The starting design is a 68-residue helical minibinder aimed at a GDP-mannose pyrophosphatase from Rhodospirillaceae. All structures here, and the effects of each edit, are computed predictions rather than measurements.

Target: MAPPVRLLGRRPACENRVWRVDFDHIAADGVEVPNYLTMVPKGLRPDGIGGVSVLPVTADGFVLLRNYRHAVDAWLWELPRGFVDAGESAESAARRELEEEAGLTCDPADLVPLGFFYPEASTIRAKGALFAATRCRPAATPRDSEPGLGQPVTVSHDELARMLNDGEIEDASTAIACHRYFSVRP

Starting design: MKLSPEEQQEVLNDPPSAAAVERKLSILRGAFDNHGDIPWEELPEEQRQELVDAVFETVNYERIMRNR

Predicted structure:
């Protein structure tokens, strides 16, 4: 379907190290908004991918991280994830985040795409790419150590299924990736 | 519900819901507080006001589009 809105111009409003805020000048049906606010991760790819999340799969099960998120004052079950770097492919970002946050690696052929999602389509001009990293093994480089990044925890298929059914996975990209992986069952 | 151009302008002149504004402001402030060199409260007042004004414009426009 054709967009109901015309983009008349786009200008940067401000930025920091990670984000750019744009004001879009848009018009529809006699209504004009000179400053429609959007937020753009600086590594945004031409295909609209701004970040990645990757579900690590090992011989012993699935690897999750127990991360602390200050904004919600809670520990959440999460996947390795992060922004794509400028000029980086989504696949390269997924393998990089897997190594940095979980200390794991996989062959490029074992990285299985699980599609996309929009974290916040009303405000953020980027989608996240989801992957499963199958046949994971320990990476040569130690994982990162950062505030709020917990230890990797391996859970069995049945335990992860239970966690999903009981609502214990509250992070959106984690829940979506896990459910999509179970649907594909490679 | 369909609105005339005059009615659309009247909706744009009304204050938007506090919840819709706060949702966007929360995301915006988080971008500065979690990833920025300068926290939201340390931004120049004029710059913060410009961003807040744009959030209000954005939320009001979304109200209009929802009625199409």
């Amino acid at each position: 379907m054709a967009p109901p809105v015309r983009l008349l111009g786009r200008r940067p409003a401000c930025e920091n190290r990670v984000w750019r805020v744009d004001f879009d000048h848009i018009a529809a049906d006699g209504v004009e908004v000179p400053n429609y606010l959007t937020m753009v991760p600086k590594g945004l790819r031409p295909d609209g991918i701004g970040g990645v999340s990757v579900l690590p799969v090992t011989a012993d099960g699935f690897v999750l991280l127990r991360n602390y998120r200050h904004a919600v004052d809670a520990w959440l079950w999460e996947l390795p994830r992060g922004f794509v770097d400028a000029g980086e492919s989504a696949e390269s970002a997924a393998r990089r985040e897997l190594e940095e946050e979980a200390g794991l690696t996989c062959d490029p052929a074992d990285l299985v795409p699980l599609g996309f999602f929009y974290p916040e389509a009303s405000t953020i001009r980027a989608k996240g790419a989801l992957f499963a990293a199958t046949r994971c093994r320990p990476a040569a480089t130690p994982r990162d150590s950062e505030p709020g990044l917990g230890q990797p925890v391996t859970v069995s298929h049945d335990e992860l299924a239970r966690m999903l059914n009981d609502g214990e996975i509250e992070d959106a990209s984690t829940a979506i990736a896990c459910h999509r992986y179970f649907s594909v069952r490679p | 519900m369909k609105l005339s151009p005059e009615e659309q302008q009247e909706v744009l002149n009304d204050p938007p819901s506090a919840a819709a504004v706060e949702r966007k402001l929360s995301i915006l402030r988080g971008a500065f507080d979690n990833h920025g060199d300068i926290p939201w409260e340390e931004l120049p007042e004029e710059q913060r006001q410009e961003l807040v004004d744009a959030v209000f414009e954005t939320v009001n426009y979304e109200r209009i589009m929802r009625n199409r």

The binder's helix 3 lies along the target's strands, against target F23, I26, V31, V33, Y36 and L37. Helix 2 meets target M39 and the loop carrying target E120, S122 and T123, while the binder loop between these helices reaches target V18 and W19.

Each mutant is compared with the parent sequence, the best design so far, and its edits are kept only if it outperforms that parent. Residues belong to the binder unless marked as the target's.

What does G30->S/H35->D do in helix 2 and the following loop?

Result: The mutant outperforms the starting design in silico and becomes the parent sequence. Like histidine, D35 hydrogen-bonds to target W19, and it adds contact with target F83 and a backbone hydrogen bond to target N16. S30 only grazes target A71, so D35 is the likelier contributor, though neither edit is tested alone.

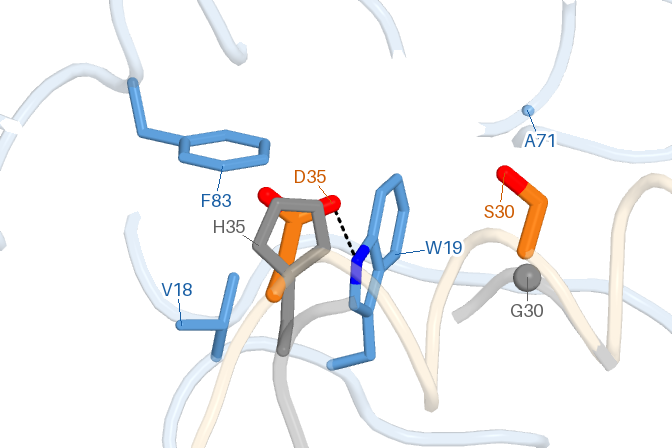
H35->D and G30->S beside target V18, W19, A71 and F83, with old side chains gray, new ones orange and target residues blue. Here and below, any dashes link polar atoms that lie close in one sampled model; only those that persist from model to model count as bonds in the text.

How does D37->Q/A54->L/T58->V/Y61->F fare?

Result: It underperforms badly in silico, with no reliable placement on the target. In the parent, A54 sits against target F23 and L37, and T58 hydrogen-bonds to the backbone of target L37. Leucine may crowd the first site, and valine lacks the hydroxyl for the second, but no single edit can be blamed.

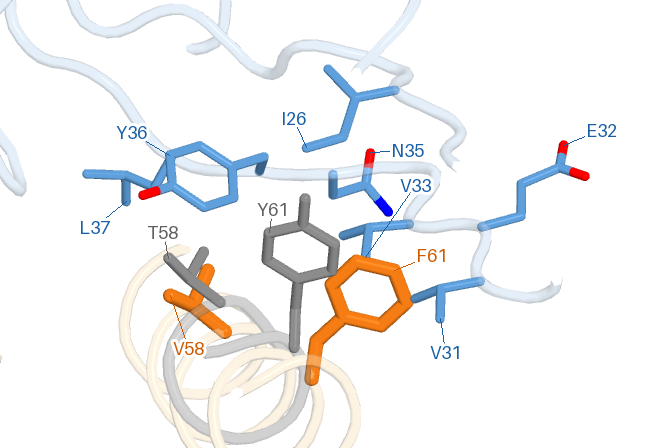
Y61->F and T58->V overlaid on the parent's pose, near target I26, V31, V33, Y36 and L37.

What follows from R23->S/I27->N/I38->N/E50->V?

Result: This mutant falls far behind in silico. Salt bridges from R23 to target E120 and from E50 to target R11 disappear. N27 shifts from target T123 and its neighbors to target M39, and N38 scarcely reaches the target. Lost charge pairing and lost nonpolar packing could both contribute.

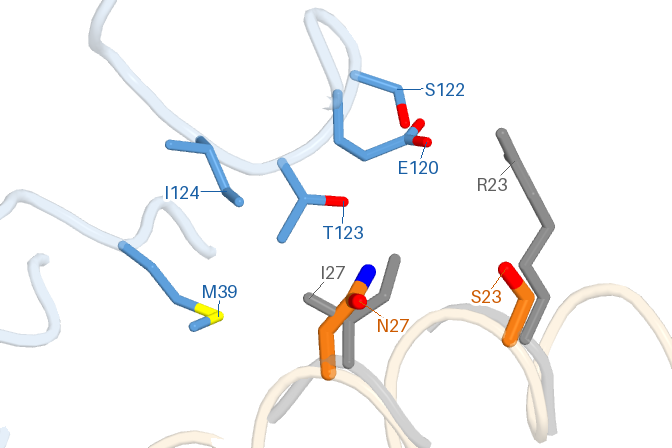
I27->N and R23->S with target M39, E120, S122, T123 and I124.

What about D37->S/L51->Q/E57->F/E62->Q?

Result: The mutant underperforms heavily in silico, and its position is uncertain. The parent's L51 rests on target C14, V21 and F23, a nonpolar patch that probably suits glutamine poorly. Phenylalanine also cannot reproduce E57's side-chain hydrogen bonding to target N35.

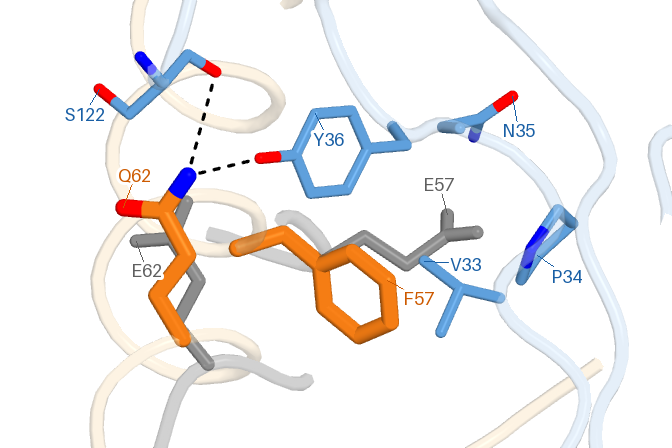
E57->F and E62->Q near target V33, P34, N35 and Y36.

Where does N13->E/Q47->M/Y61->F lead?

Result: It outperforms the parent sequence in silico, and all three edits carry forward. M47 extends glutamine's contact with target C14 to target A13. F61 keeps tyrosine's neighbors and adds target V5 and A28, so this hydrophobic patch seems to need no hydroxyl. E13 has no lasting target contact. The earlier setback involving Y61->F may therefore have come from the accompanying edits.

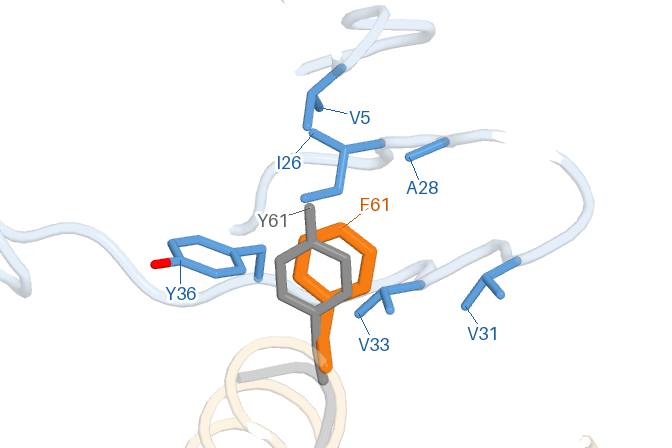
Y61->F among target V5, I26, A28, V31, V33 and Y36.

How does R23->S/A31->V/D35->F/E62->D compare?

Result: In silico, it underperforms by a wide margin. F35 touches only target V18, giving up the hydrogen bonds to target W19 and N16, and the salt bridge to target E120 goes again. V31 still lies against target W19 and M39, and D62 keeps the hydrogen bond to target Y36, so suspicion falls mainly on positions 23 and 35.

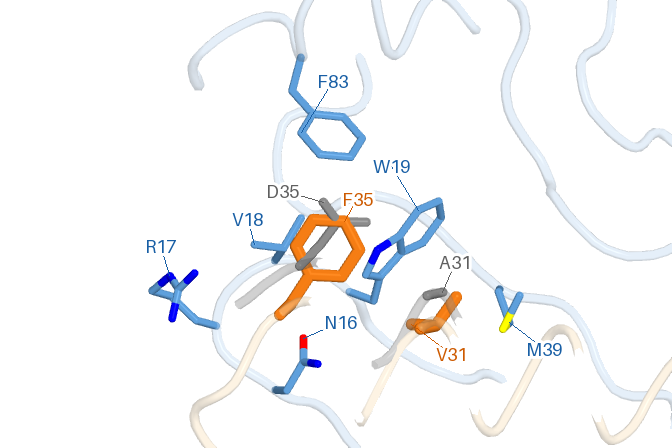
D35->F and A31->V with target N16, V18, W19, M39 and F83.

What happens with M47->P/F61->V/E62->G in helix 3?

Result: The mutant does much worse in silico. P47 and G62 lose hold of the target, and V61 reaches only target V33. Valine is presumably too small to span the patch that the ring covers. Proline and glycine can also destabilize a helix.

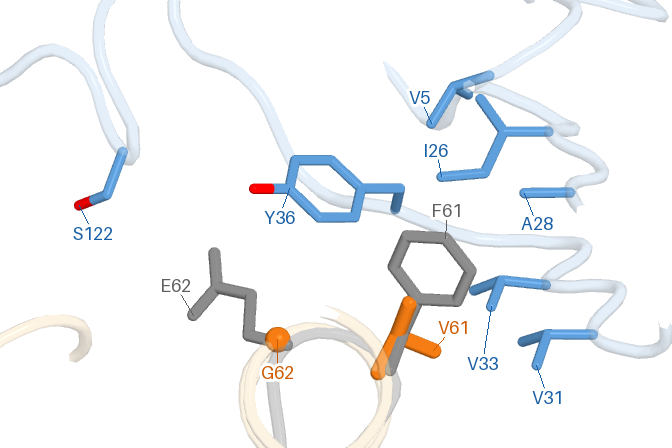
F61->V and E62->G near target V5, I26, V31, V33 and Y36.

What is the effect of D35->E/A54->S?

Result: It underperforms in silico. E35 still touches target V18 and F83 but loses the hydrogen bonds to target W19 and N16. With the charge unchanged, this suggests that side-chain geometry matters here. S54 gains a hydrogen bond to the backbone of target N35, yet the pair still trails the parent.

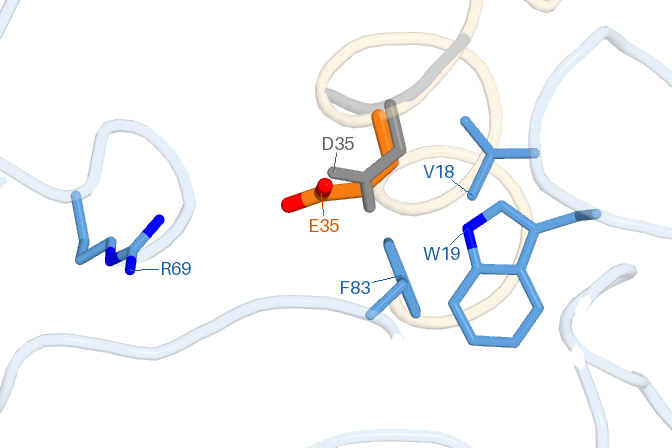
D35->E beside target V18, W19, R69 and F83.

How does helix 3 respond to L51->M/A54->H?

Result: The mutant underperforms sharply in silico. M51 keeps leucine's partners and adds target L37, while H54 exchanges target L37 for target N35. The contacts alone do not explain so large a drop, though histidine may be too bulky for alanine's place.

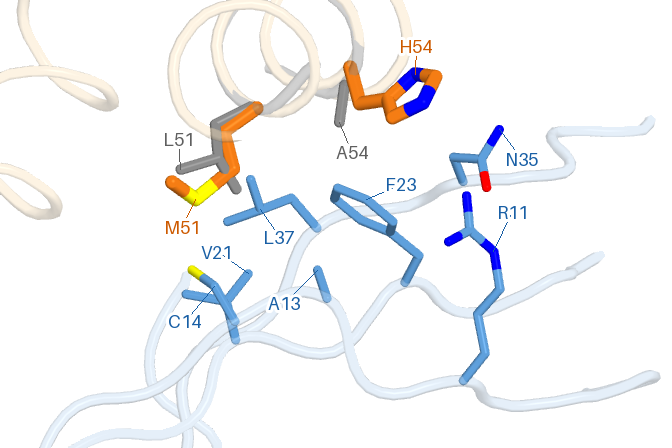
L51->M and A54->H with target C14, V21, F23, N35 and L37.

What does M47->F/F61->L bring?

Result: It lands far below the parent sequence in silico, without a dependable docked position. Both sites remain hydrophobic, so shape may be the issue. A rigid ring may fit poorly beside target A13 and C14, or leucine may cover too little around target I26, V31 and Y36.

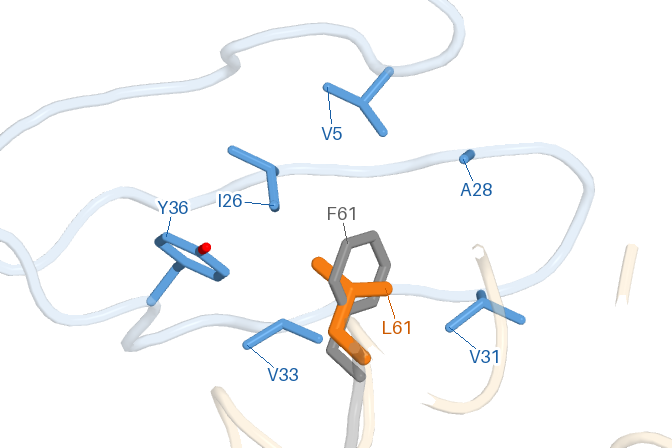
F61->L near target V5, I26, A28, V31, V33 and Y36.

What comes of I27->V/F32->S/D37->S/I38->A?

Result: This mutant underperforms severely in silico. F32 spans target C14, E15, N16, V21 and M39, whereas S32 only brushes target N16. S37 loses the hydrogen bond to the backbone of target R17, and A38 hardly touches the target. V27 keeps its partners, so the loss more likely arises at F32 and the loop.

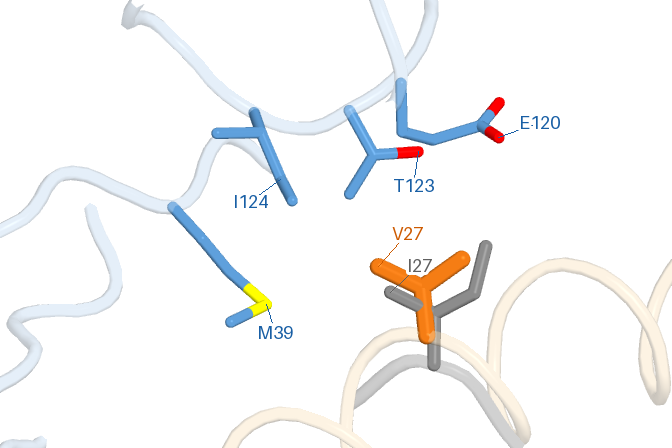
I27->V with target M39, E120, T123 and I124.

How does A19->I/I27->L/D33->N/E62->D perform?

Result: The mutant outperforms in silico and takes over as the parent sequence. L27 adds target M39 and I124 to its contacts with target E120 and T123, plausibly filling this nonpolar space better. D62 preserves the hydrogen bond to target Y36. I19 and N33 make no persistent target contact, but an indirect contribution cannot be excluded.

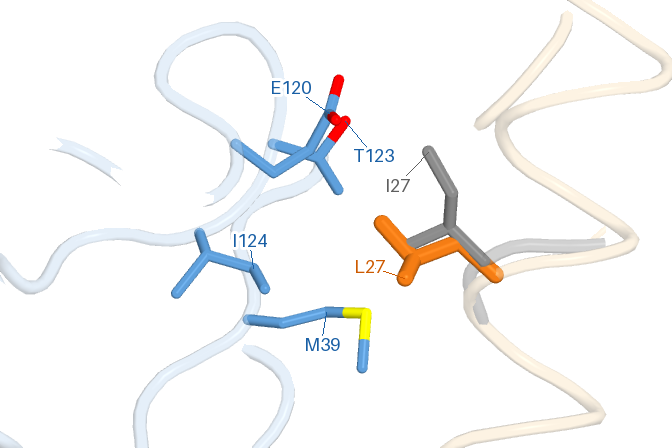
I27->L among target M39, E120, T123 and I124.

What does M47->Y/D62->L change?

Result: It underperforms greatly in silico. Y47 loses contact with target A13 and C14, making this another unsuccessful mutant with a ring at that position. L62 still leans on target Y36 but cannot accept its hydrogen bond as aspartate and glutamate do.

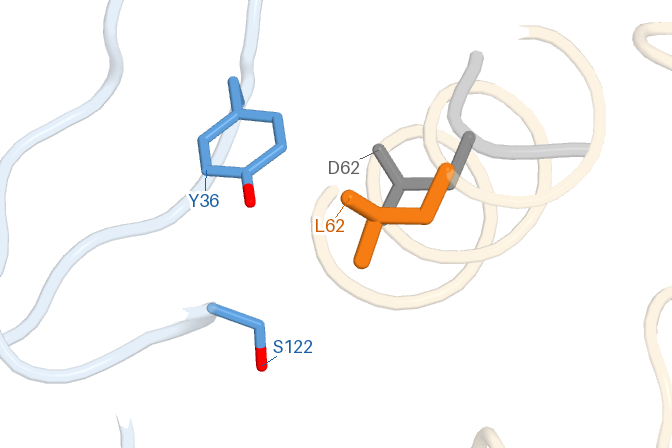
D62->L beside target Y36 and S122.

How does D37->E/E50->N/R68->M turn out?

Result: The parent sequence outperforms this mutant in silico. E37 keeps its contacts with target R17, but neutral N50 loses the salt bridge to target R11 and most of its contact with target F23. At the C-terminus, M68 gives up target V31 and the hydrogen bond to the backbone of target D29. Either loss could matter.

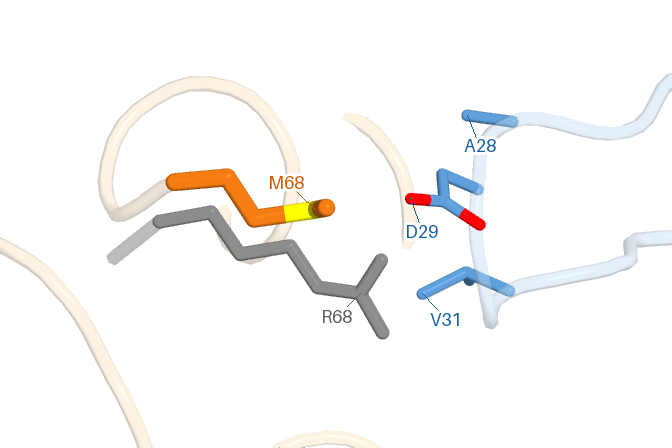
R68->M near target A28, D29 and V31.

What about G36->S/I38->V/E57->D/R68->Q?

Result: In silico, the mutant underperforms. D57 gains a hydrogen bond to target N35, but V38 loses the backbone hydrogen bond to target N16, and Q68 only skims target D29. The unedited D35 also loses contacts, suggesting that the loop has shifted.

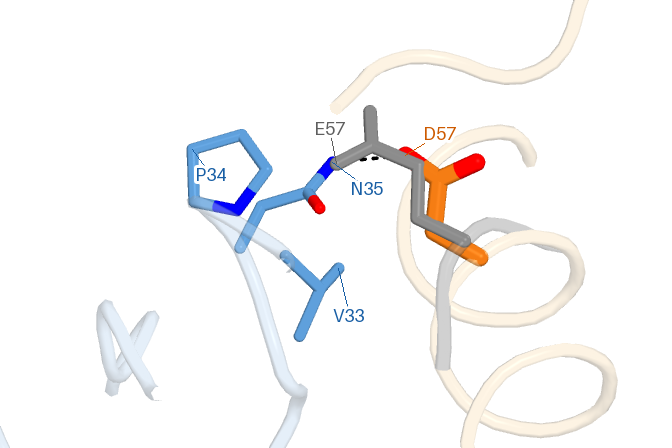
E57->D with target V33, P34 and N35.

What is the outcome of K24->Q/L51->F?

Result: It underperforms by a large margin in silico. Q24 keeps the hydrogen bond to target T123 but loses the one to the backbone of target S122. F51 touches the same target residues as leucine, so any crowding by its ring remains conjecture.

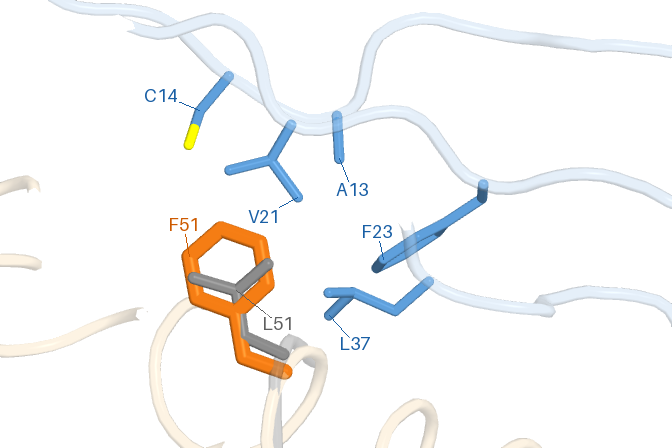
L51->F beside target A13, C14, V21, F23 and L37.

The best design carries N13->E/A19->I/I27->L/G30->S/D33->N/H35->D/Q47->M/Y61->F/E62->D. It far outperforms the start in silico, and its interface is confidently predicted.

Final design: MKLSPEEQQEVLEDPPSAIAVERKLSLLRSAFNNDGDIPWEELPEEMRQELVDAVFETVNFDRIMRNR

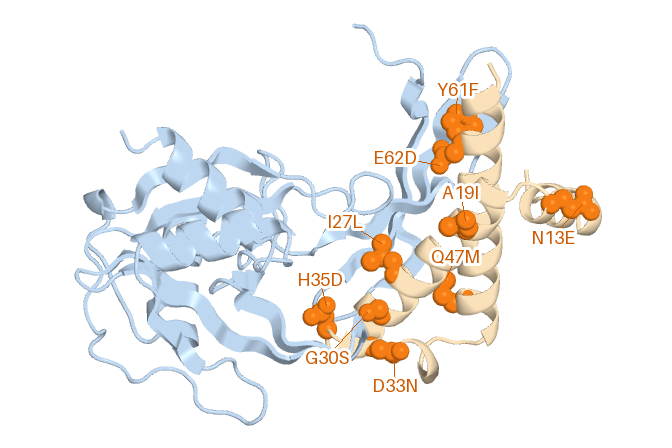
The final complex, with the target pale blue, the binder pale orange and side chains that differ from the start as orange spheres.

Although edits were always tested in groups, the predictions favor a consistent pattern. Along the target's strands, helix 3 does best with flexible M47 on target A13 and C14, L51 on target V21 and F23, small A54 over target F23 and L37, and aromatic F61 among target V5, I26, V31, V33 and Y36. On helix 2, they favor nonpolar L27 between target M39 and I124, and large F32 against target E15, N16 and V21.

The favored polar partners are K24 for target S122 and T123, D35 for target W19, D37 for the backbone of target R17, E50 for target R11, T58 for the backbone of target L37, an acidic residue at 62 for target Y36, and R68 for target D29. The predictions argue against rings at 47, bulk at 54, shrinking 32, 38 or 61, and side chains at 35 or 62 that give up their hydrogen bonds.